# Mutating a minibinder against a DUF3887 domain-containing protein

The target is a DUF3887 domain-containing protein from Alkalimarinus.

Target sequence: MRWFMIALFSVALSYSSATLASDPTATNKAGTKKDTKEQLSKAGSDFMSLLLKGRTEQAYQTLLAEVGGDSDRLNQQATDVAAFMLKVREQLGDPISYDLITTDSIKNHFFKQKYLLKFDNAAIVWEINYYQPRDGWKLVDVAYNTDIDALFK

Starting binder sequence: SKEEEERLAAKNQAKIEEFLAEAKRRGASRNQTRFGVIFMMAMFEKKLAAGEASDEVVEEIYQSGLKFLN

Computed backbone of the complex, before any changes:
Amino acid sequence: MRWFMIALFSVALSYSSATLASDPTATNKAGTKKDTKEQLSKAGSDFMSLLLKGRTEQAYQTLLAEVGGDSDRLNQQATDVAAFMLKVREQLGDPISYDLITTDSIKNHFFKQKYLLKFDNAAIVWEINYYQPRDGWKLVDVAYNTDIDALFK
Amino acid sequence: SKEEEERLAAKNQAKIEEFLAEAKRRGASRNQTRFGVIFMMAMFEKKLAAGEASDEVVEEIYQSGLKFLN
């Protein structure tokens, strides 16, 4: 089916996101309170460090344990992303480093971090999205984007 | 049957070529296209593990992907 291939292309080419219709009330724990955006920034840096070391599922699990979120959906995403990253490392080599590109926020409601994961001849942008519905942040989504040109906008 | 396996292999080769053609139509960069091919390869390996693709089909997609990447 061509429509299925078009949807697959969108995921494969530029962006993978699981934010649609996320239900934090499933079998998952409520989000945990983080005191500052600085602590969220450290959690994101720790996620990227584990990702750099090839510990993709552990990166998701650690972030979810620290911040909370839709654990069933995000752990399933982690399994899929781990398989993808294993293939990436086989074909493109181990990632070299990561770097924080931007942090963006909408007051104390939303907080987003973008990290660059660097390979010898390629790169991936990682986005970590948080939301504060009450008094405490929760992880909404982890996404990646291979459209580096978008960073110049 | 061998004939069905050959038809599936041709269909999966067409999927890689269709993906590359769509990437070109969208103006995807080399970076985007390389990761897209790798994603397709990983997805078909998952299909193999689930019994949704044969070893021969997955190997052909893998070799086509490697040809593009190299």

All structures and binding effects here are computed predictions that only experiments could confirm.

## A42E

Ala42, in the binder's second helix, rests against the target's Lys87. Is binding gained or reduced with A42E?

Prediction: Gained, and this mutant becomes the running best. Glu42 keeps the Lys87 contact and adds the target's Ala83. The binder shifts, bringing its Phe39 to the target's Phe9 and its Phe68 to Thr146, while its Phe19 leaves Phe9, Ala12 and Leu13. Glutamate's longer reach may help, but no salt bridge appears, and the repositioning could matter as much.

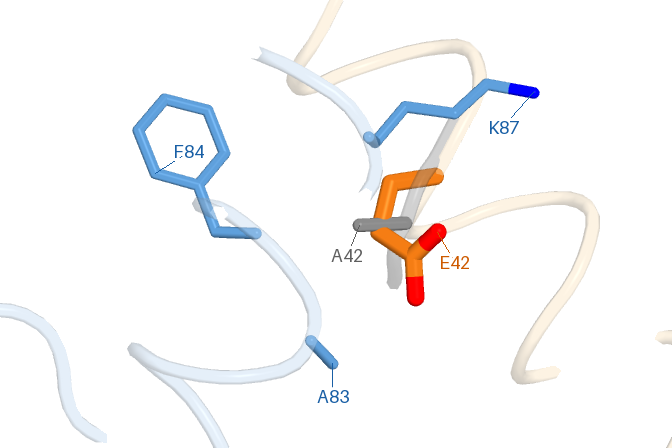
A42E beside Ala83, Phe84 and Lys87, with the old side chain in gray, the new one in orange and target residues in blue. The close-ups each come from a single predicted structure, whose polar contacts are dashed; a bond that most other predictions lack is treated as absent in the text.

## K24E

Lys24, in the binder's first helix, has no steady contact with the target. Does the charge reversal K24E disrupt association?

Prediction: No, association is essentially unaffected, and the running best stands. The pose shifts, but Glu24 also stays clear of the target, which probably explains why either charge will do.

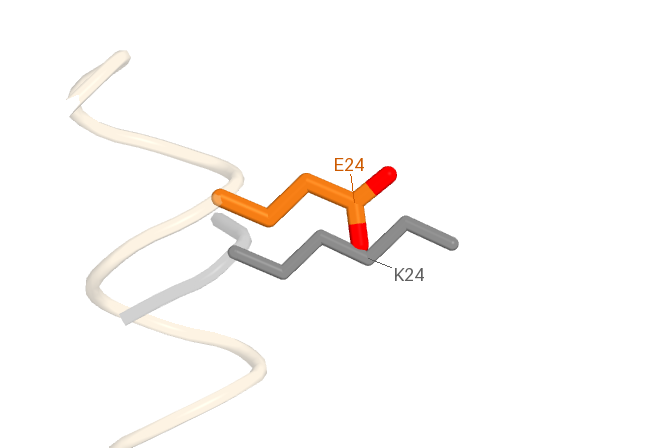
K24E, with no target residue near enough to draw.

## N31G

Asn31, early in the binder's second helix, lies against the target's Ala122 and hydrogen bonds to the backbone of Ala123 and Thr146. Does N31G bring about stronger binding than that of the running best?

Prediction: No, binding weakens greatly, and the binder can no longer be placed reliably. Glycine has no side chain to make those hydrogen bonds, which likely anchor this end of the helix.

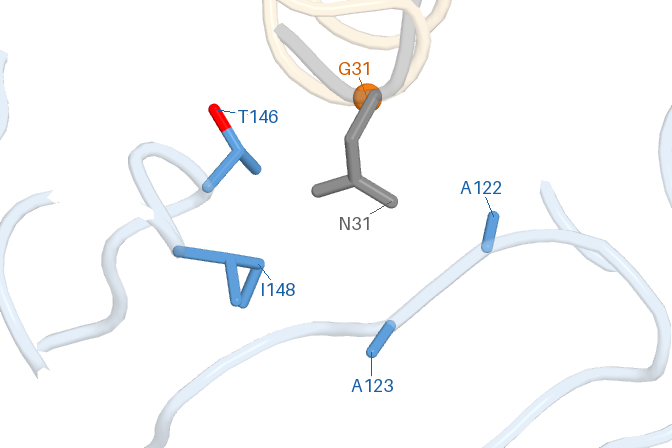
N31G laid onto the earlier pose, near the target's Ala122, Ala123, Thr146 and Ile148.

## S64K

Ser64, in the binder's third helix, makes no lasting target contact. If you tried S64K, what outcome for binding would you anticipate?

Prediction: A decline, so Ser64 stays. Lys64 finds no steady partner, the pose moves, and the binder's Phe39 loses the target's Phe9. A longer side chain may be awkward to fit here, though the contacts do not establish why.

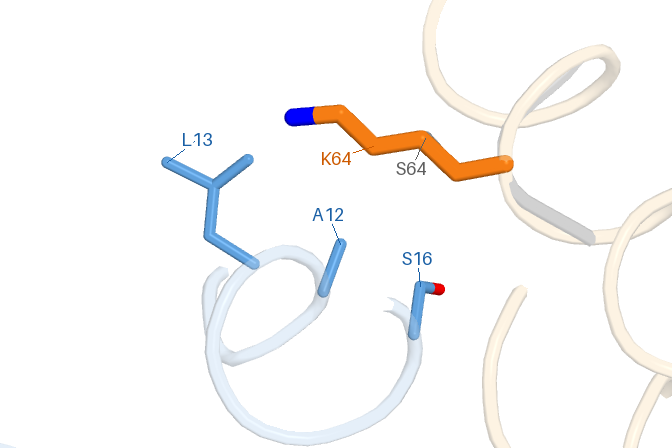
S64K near the target's Ala12, Leu13 and Ser16, with the old binder laid onto the new pose.

## I38D

The binder's Ile38, in the second helix, nestles among the target's Phe84, Lys87, Val88, Gln91 and Leu92. What happens to binding in the I38D mutant?

Prediction: It likely falls steeply, and no dependable pose emerges. This patch of target helix is largely nonpolar. Aspartate would give up isoleucine's hydrophobic contact and bury a charge, a cost that nearby Lys87 apparently cannot offset.

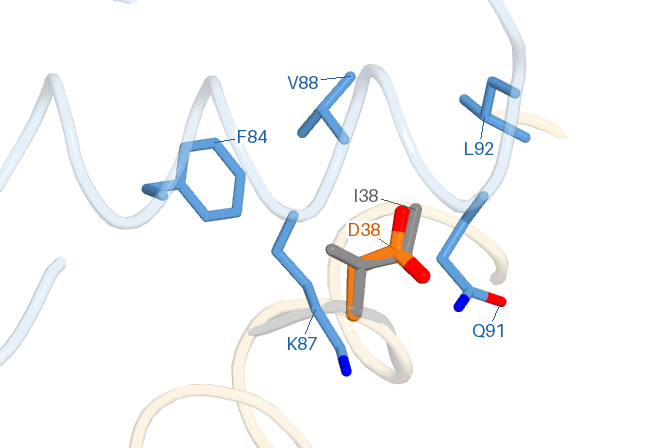
I38D laid onto the earlier pose, among the target's Phe84, Lys87, Val88, Gln91 and Leu92.

## R34I

Arg34, in the binder's second helix, hydrogen bonds to the backbone of the target's Asn121. Is binding gained or reduced with R34I?

Prediction: Gained, making A42E/R34I the running best. Ile34 leans on the target's Leu92, and as the pose adjusts, the binder's Arg30 takes over the bond to Asn121. The binder's Asn31 also reaches Ile148 and its Glu42 reaches Phe84, though its Phe39 loses Phe9. Isoleucine plausibly extends the hydrophobic patch while a neighbor covers arginine's former job.

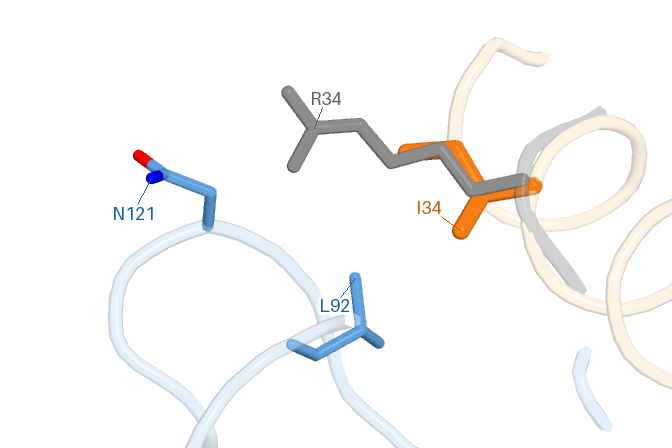
R34I beside the target's Leu92 and Asn121.

## N31L

The binder's Asn31 now touches the target's Ala122 and Ile148 and still bonds to the backbone of Ala123 and Thr146. Does N31L disrupt association with the target?

Prediction: Yes, association is severely disrupted, leaving the binder's placement uncertain. Leucine is about the size of asparagine but cannot hydrogen bond through its side chain. Together with the glycine result, this suggests that the site needs the polar amide, and that filling the space is not enough.

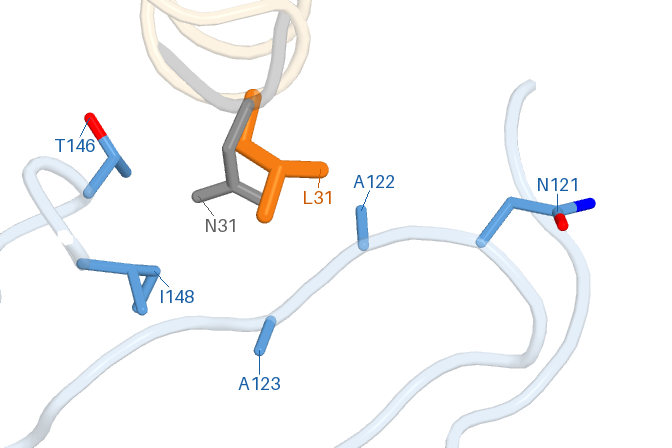
N31L laid onto the earlier pose, near the target's Asn121, Ala122, Ala123, Thr146 and Ile148.

## S64F

Ser64 of the binder's third helix still has no steady target partner. Does the aromatic substitution S64F bring about stronger binding than that of the running best?

Prediction: No, binding weakens sharply. Phe64 makes no stable contact, and the shifted binder loses those of its Phe35 with the target's Phe119 and its Phe39 with Phe84. Since a charged and an aromatic replacement both fare worse, bulk here may disturb how the binder sits.

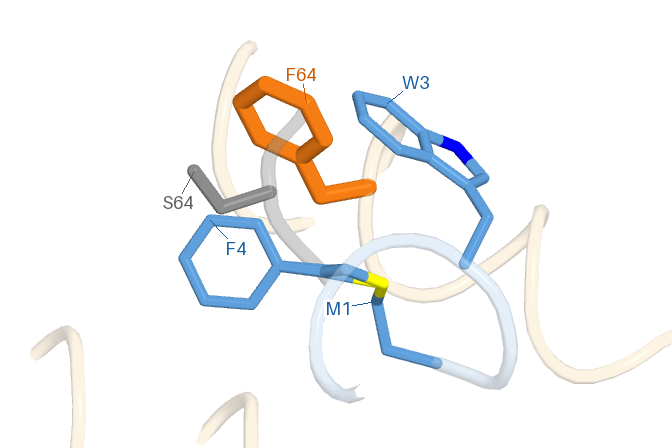
S64F near the target's Met1, Trp3 and Phe4.

## E42A/L69A

The binder's Glu42 contacts the target's Ala83, Phe84 and Lys87. Leu69, in the third helix, touched the target's Gln91 at the start but now has no steady contact. If you tried E42A/L69A, what outcome for binding would you anticipate?

Prediction: A large improvement, and the running best is now R34I/L69A, with position 42 back to alanine. Ala42 touches only Lys87, and Ala69 has no steady partner. In the new pose, the binder's Met43 gains the target's Asp80 and Phe84 and its Lys46 gains Thr79, while its Asn31 loses Ile148.

The smaller side chains may let the second helix settle better along the target. Neither mutation can be credited alone, and the earlier gain from Glu42 suggests that the preference at 42 depends on its surroundings.

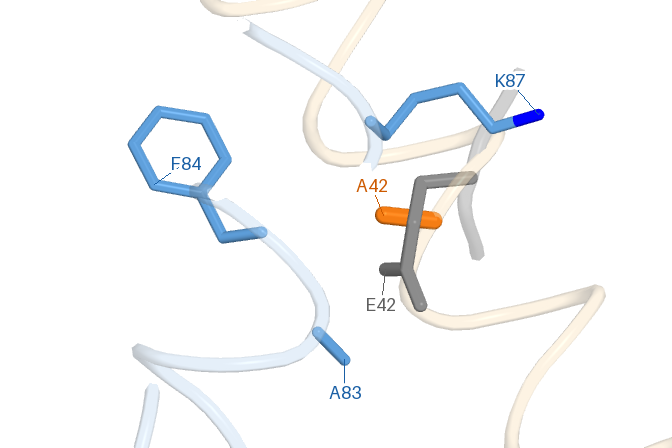
E42A beside the target's Ala83, Phe84 and Lys87.

## K46Y

Lys46, late in the binder's second helix, lies along the target's Thr79 and Ala83 and forms a salt bridge with Asp80. What happens to binding in the K46Y mutant?

Prediction: It likely drops a long way. Tyr46 only grazes the target's Gln76 and Asp80, and the binder's Met43 loses Asp80 as the pose changes. New contacts from the binder's Asn31 to Ile148 and Met41 to Gln91 do not compensate. The missing positive charge opposite Asp80 is a likely cause.

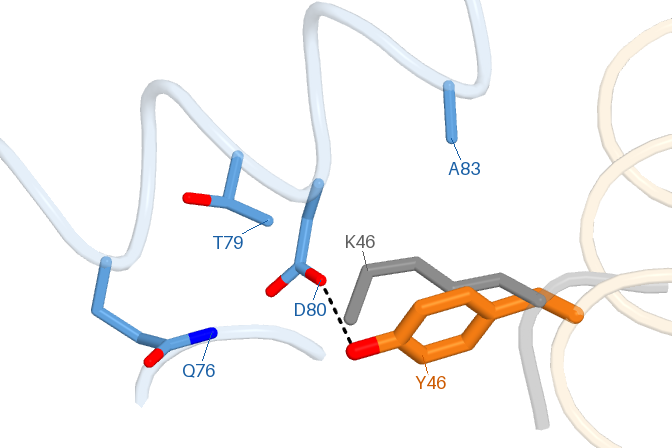
K46Y near the target's Gln76, Thr79, Asp80 and Ala83.

## A42G/E60M

The binder's Ala42 touches the target's Lys87, and Glu60, in the third helix, touches Tyr15. Is binding gained or reduced with A42G/E60M?

Prediction: Reduced, so neither mutation is kept. Gly42 hardly reaches Lys87, and Met60 has no steady contact. The binder's Ile38 and Met43 both lose the target's Phe84, and its Lys46 loses Thr79. Glycine may loosen the helix, but its effect cannot be separated from that of E60M.

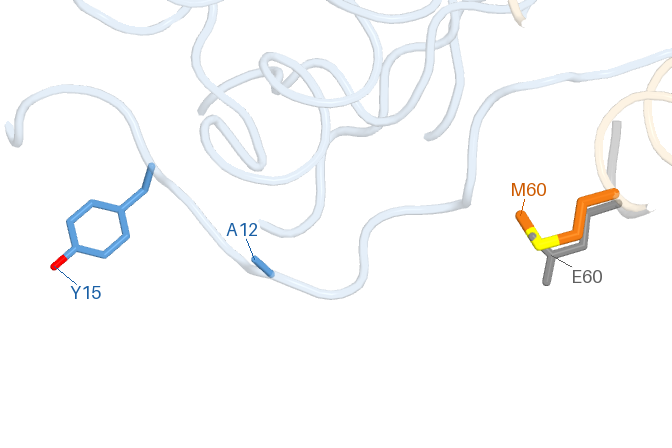
E60M near the target's Ala12 and Tyr15.

## F35V

Phe35, in the binder's second helix, fills a pocket lined by the target's helical Phe84, Val88 and Leu92, its strand residues Phe119, Ala122, Ala123 and Ile124, and the loop residue Thr146. Does F35V disrupt association?

Prediction: Yes, association is badly disrupted, with no trustworthy pose. Valine is hydrophobic too, but probably far too short to span the pocket from helix to strands.

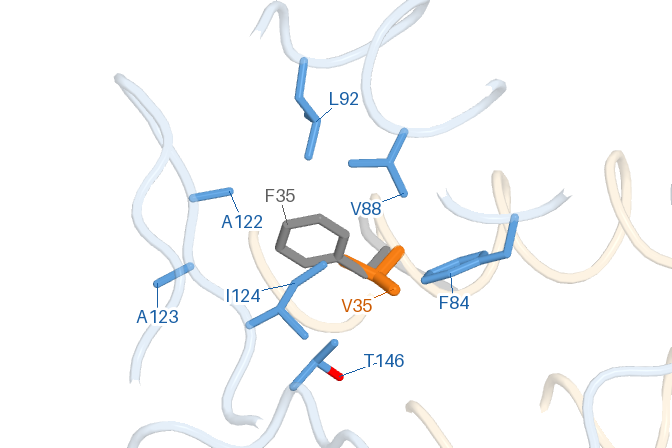
F35V laid onto the earlier pose, among the target's Phe84, Val88, Leu92, Ala122, Ala123, Ile124 and Thr146.

## Q32H/F68Q

The binder's Gln32, in the second helix, touches the target's Asp147. Phe68, in the third, lies against Phe84, Tyr144 and Thr146. Does Q32H/F68Q bring about stronger binding than that of the running best?

Prediction: No, binding weakens. In a shifted pose, His32 contacts Thr146 and Asp147, hydrogen bonding to the former and to the latter's backbone, while Gln68 merely brushes Thr146. The lost aromatic packing may outweigh the added hydrogen bonds, although neither mutation is tested alone.

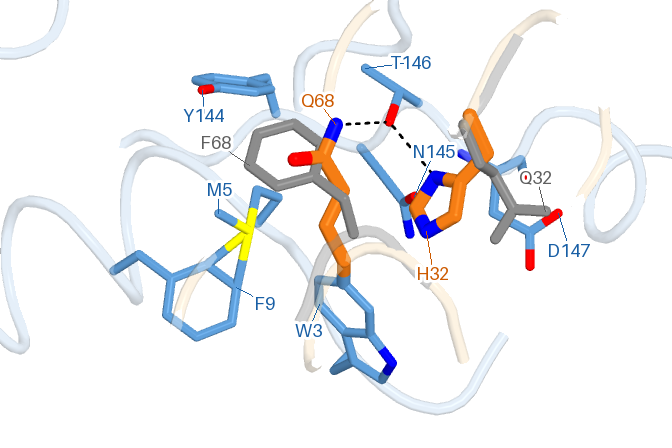
Q32H/F68Q with nearby target residues, including Tyr144, Asn145, Thr146 and Asp147.

## F35Y/K47Q

The binder's Phe35 occupies the pocket between the target's helix and strands, while Lys47, further along the second helix, has no steady contact. If you tried F35Y/K47Q, what outcome for binding would you anticipate?

Prediction: A steep decline. Tyr35 keeps the target's Phe84, Leu92, Ile124 and Thr146 but loses Val88, Phe119, Ala122 and Ala123, and Gln47 remains unengaged. As the binder moves, its Arg30 loses the bond to Asn121 and its Asn31 leaves Ala122. Tyrosine's hydroxyl may fit poorly in a snug nonpolar pocket, though K47Q could contribute.

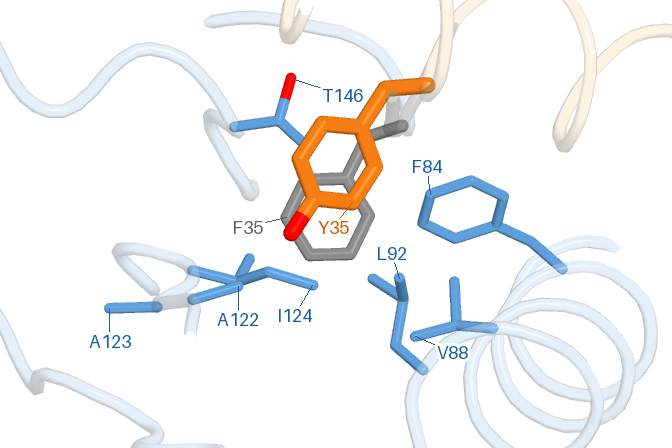
F35Y among the target's Phe84, Val88, Leu92, Ala122, Ala123, Ile124 and Thr146.

## F39Y

Phe39, one helical turn beyond the binder's Phe35, rests on the target's Phe84. What happens to binding in the F39Y mutant?

Prediction: It likely stays put, and the running best is retained. Tyr39 keeps Phe84 and adds the target's Val11, while a shift brings the binder's Phe68 to Phe9. This site seems to have room for a hydroxyl without profiting from it.

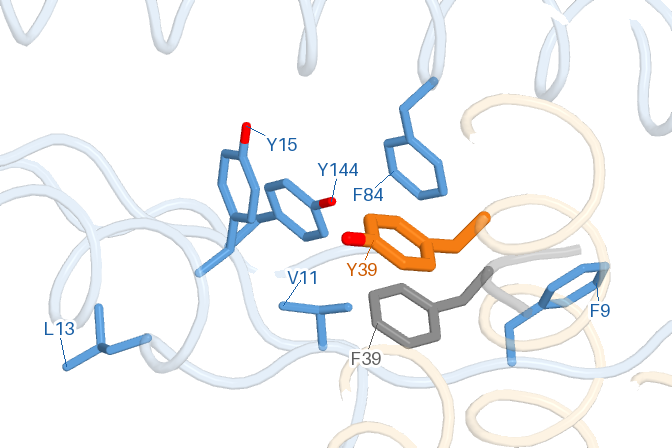
F39Y with nearby target residues, including Phe9, Val11, Phe84 and Tyr144.

## M41Q

Met41, in the binder's second helix, lies against the target's Lys87. Is binding gained or reduced with M41Q?

Prediction: Neither; it is about the same, and Met41 stays. Gln41 keeps the Lys87 contact, suggesting that a flexible side chain of similar length serves here, whether polar or not.

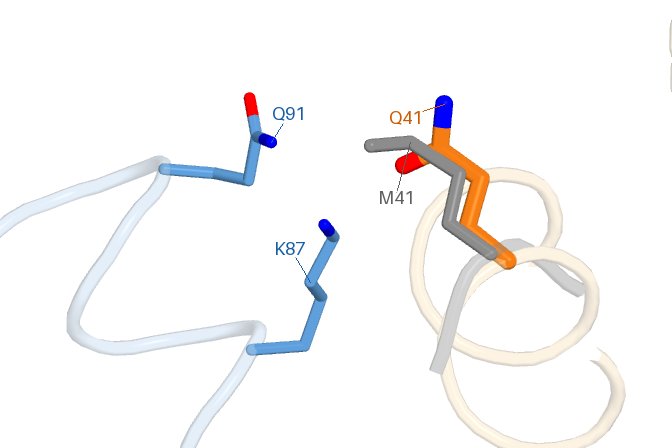
M41Q beside the target's Lys87 and Gln91.

## R30K

Arg30, at the start of the binder's second helix, hydrogen bonds to the backbone of the target's Asn121. Does R30K disrupt association?

Prediction: No, association is essentially unaffected, and the running best holds. Lys30 makes no steady contact, so the Asn121 bond appears to contribute little, at least when the positive charge is preserved.

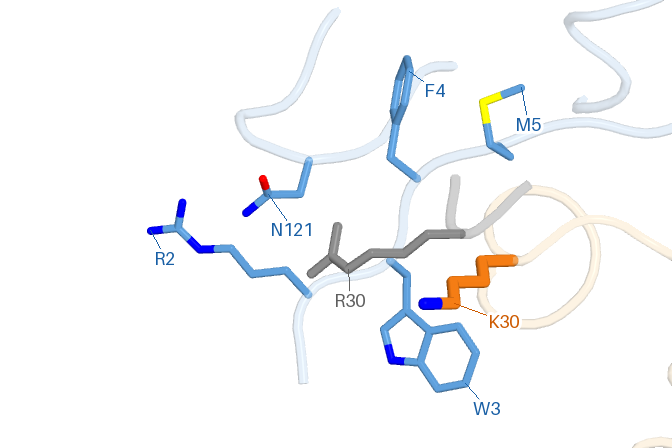
R30K near the target's Arg2, Trp3, Phe4, Met5 and Asn121.

## S29Y

Ser29, in the loop before the binder's second helix, just grazes the target's Thr146. Does S29Y bring about stronger binding than that of the running best?

Prediction: No, binding weakens, and the mutation is dropped. Tyr29 lies against the target's Asp149 and hydrogen bonds to it. The pose shifts, with the binder's Asn31 gaining Ile148 and its Arg30 losing Asn121. That loss was tolerated in R30K, so the contacts do not readily explain the decline.

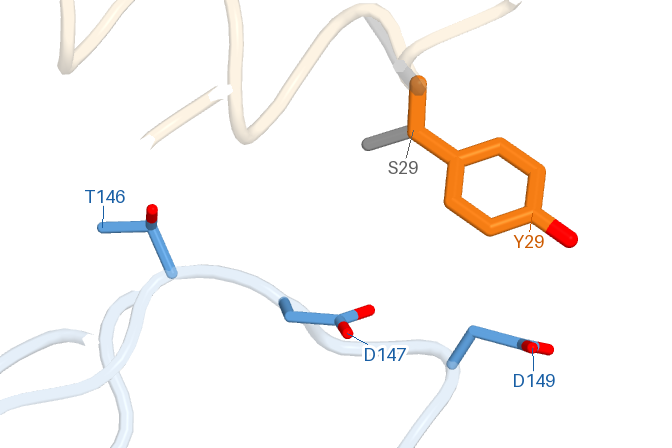
S29Y near the target's Thr146, Asp147 and Asp149.

## The resulting design

The best design overall is R34I/L69A. It has a confidently modelled interface and is predicted to bind far better than the starting binder.

Final binder sequence: SKEEEERLAAKNQAKIEEFLAEAKRRGASRNQTIFGVIFMMAMFEKKLAAGEASDEVVEEIYQSGLKFAN

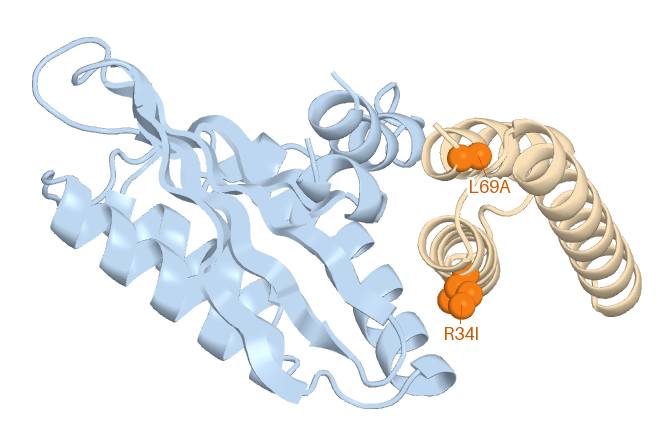
The final complex, with the target in pale blue, the binder in pale orange and side chains that differ from the start as orange spheres.

## What this target wants from a binder

The predictions favor a binder whose second helix presents a hydrophobic center with polar anchors at both ends. Phenylalanine at binder position 35 fills the pocket between the target's helix and strands, while isoleucines at 34 and 38 cover Leu92 and its surroundings. At one end, Asn31 bonds to the backbone of the target's Ala123 and Thr146. At the other, Lys46 pairs with Asp80.

Around this core, the binder's Phe39, Met43 and Phe68 gather on the target's Phe84. Alanines at 42 and 69 are favored as a pair. Binder positions 24, 30, 39 and 41 tolerate the replacements tried.

The predictions argue against shrinking residue 35, putting an acidic side chain at 38, or giving up the amide at 31 or the positive charge at 46. They also disfavor bulk at 64 and tyrosine at 29. Tyrosine at 35, glycine at 42 and glutamine at 68 are suspect too, though each is seen only alongside another mutation.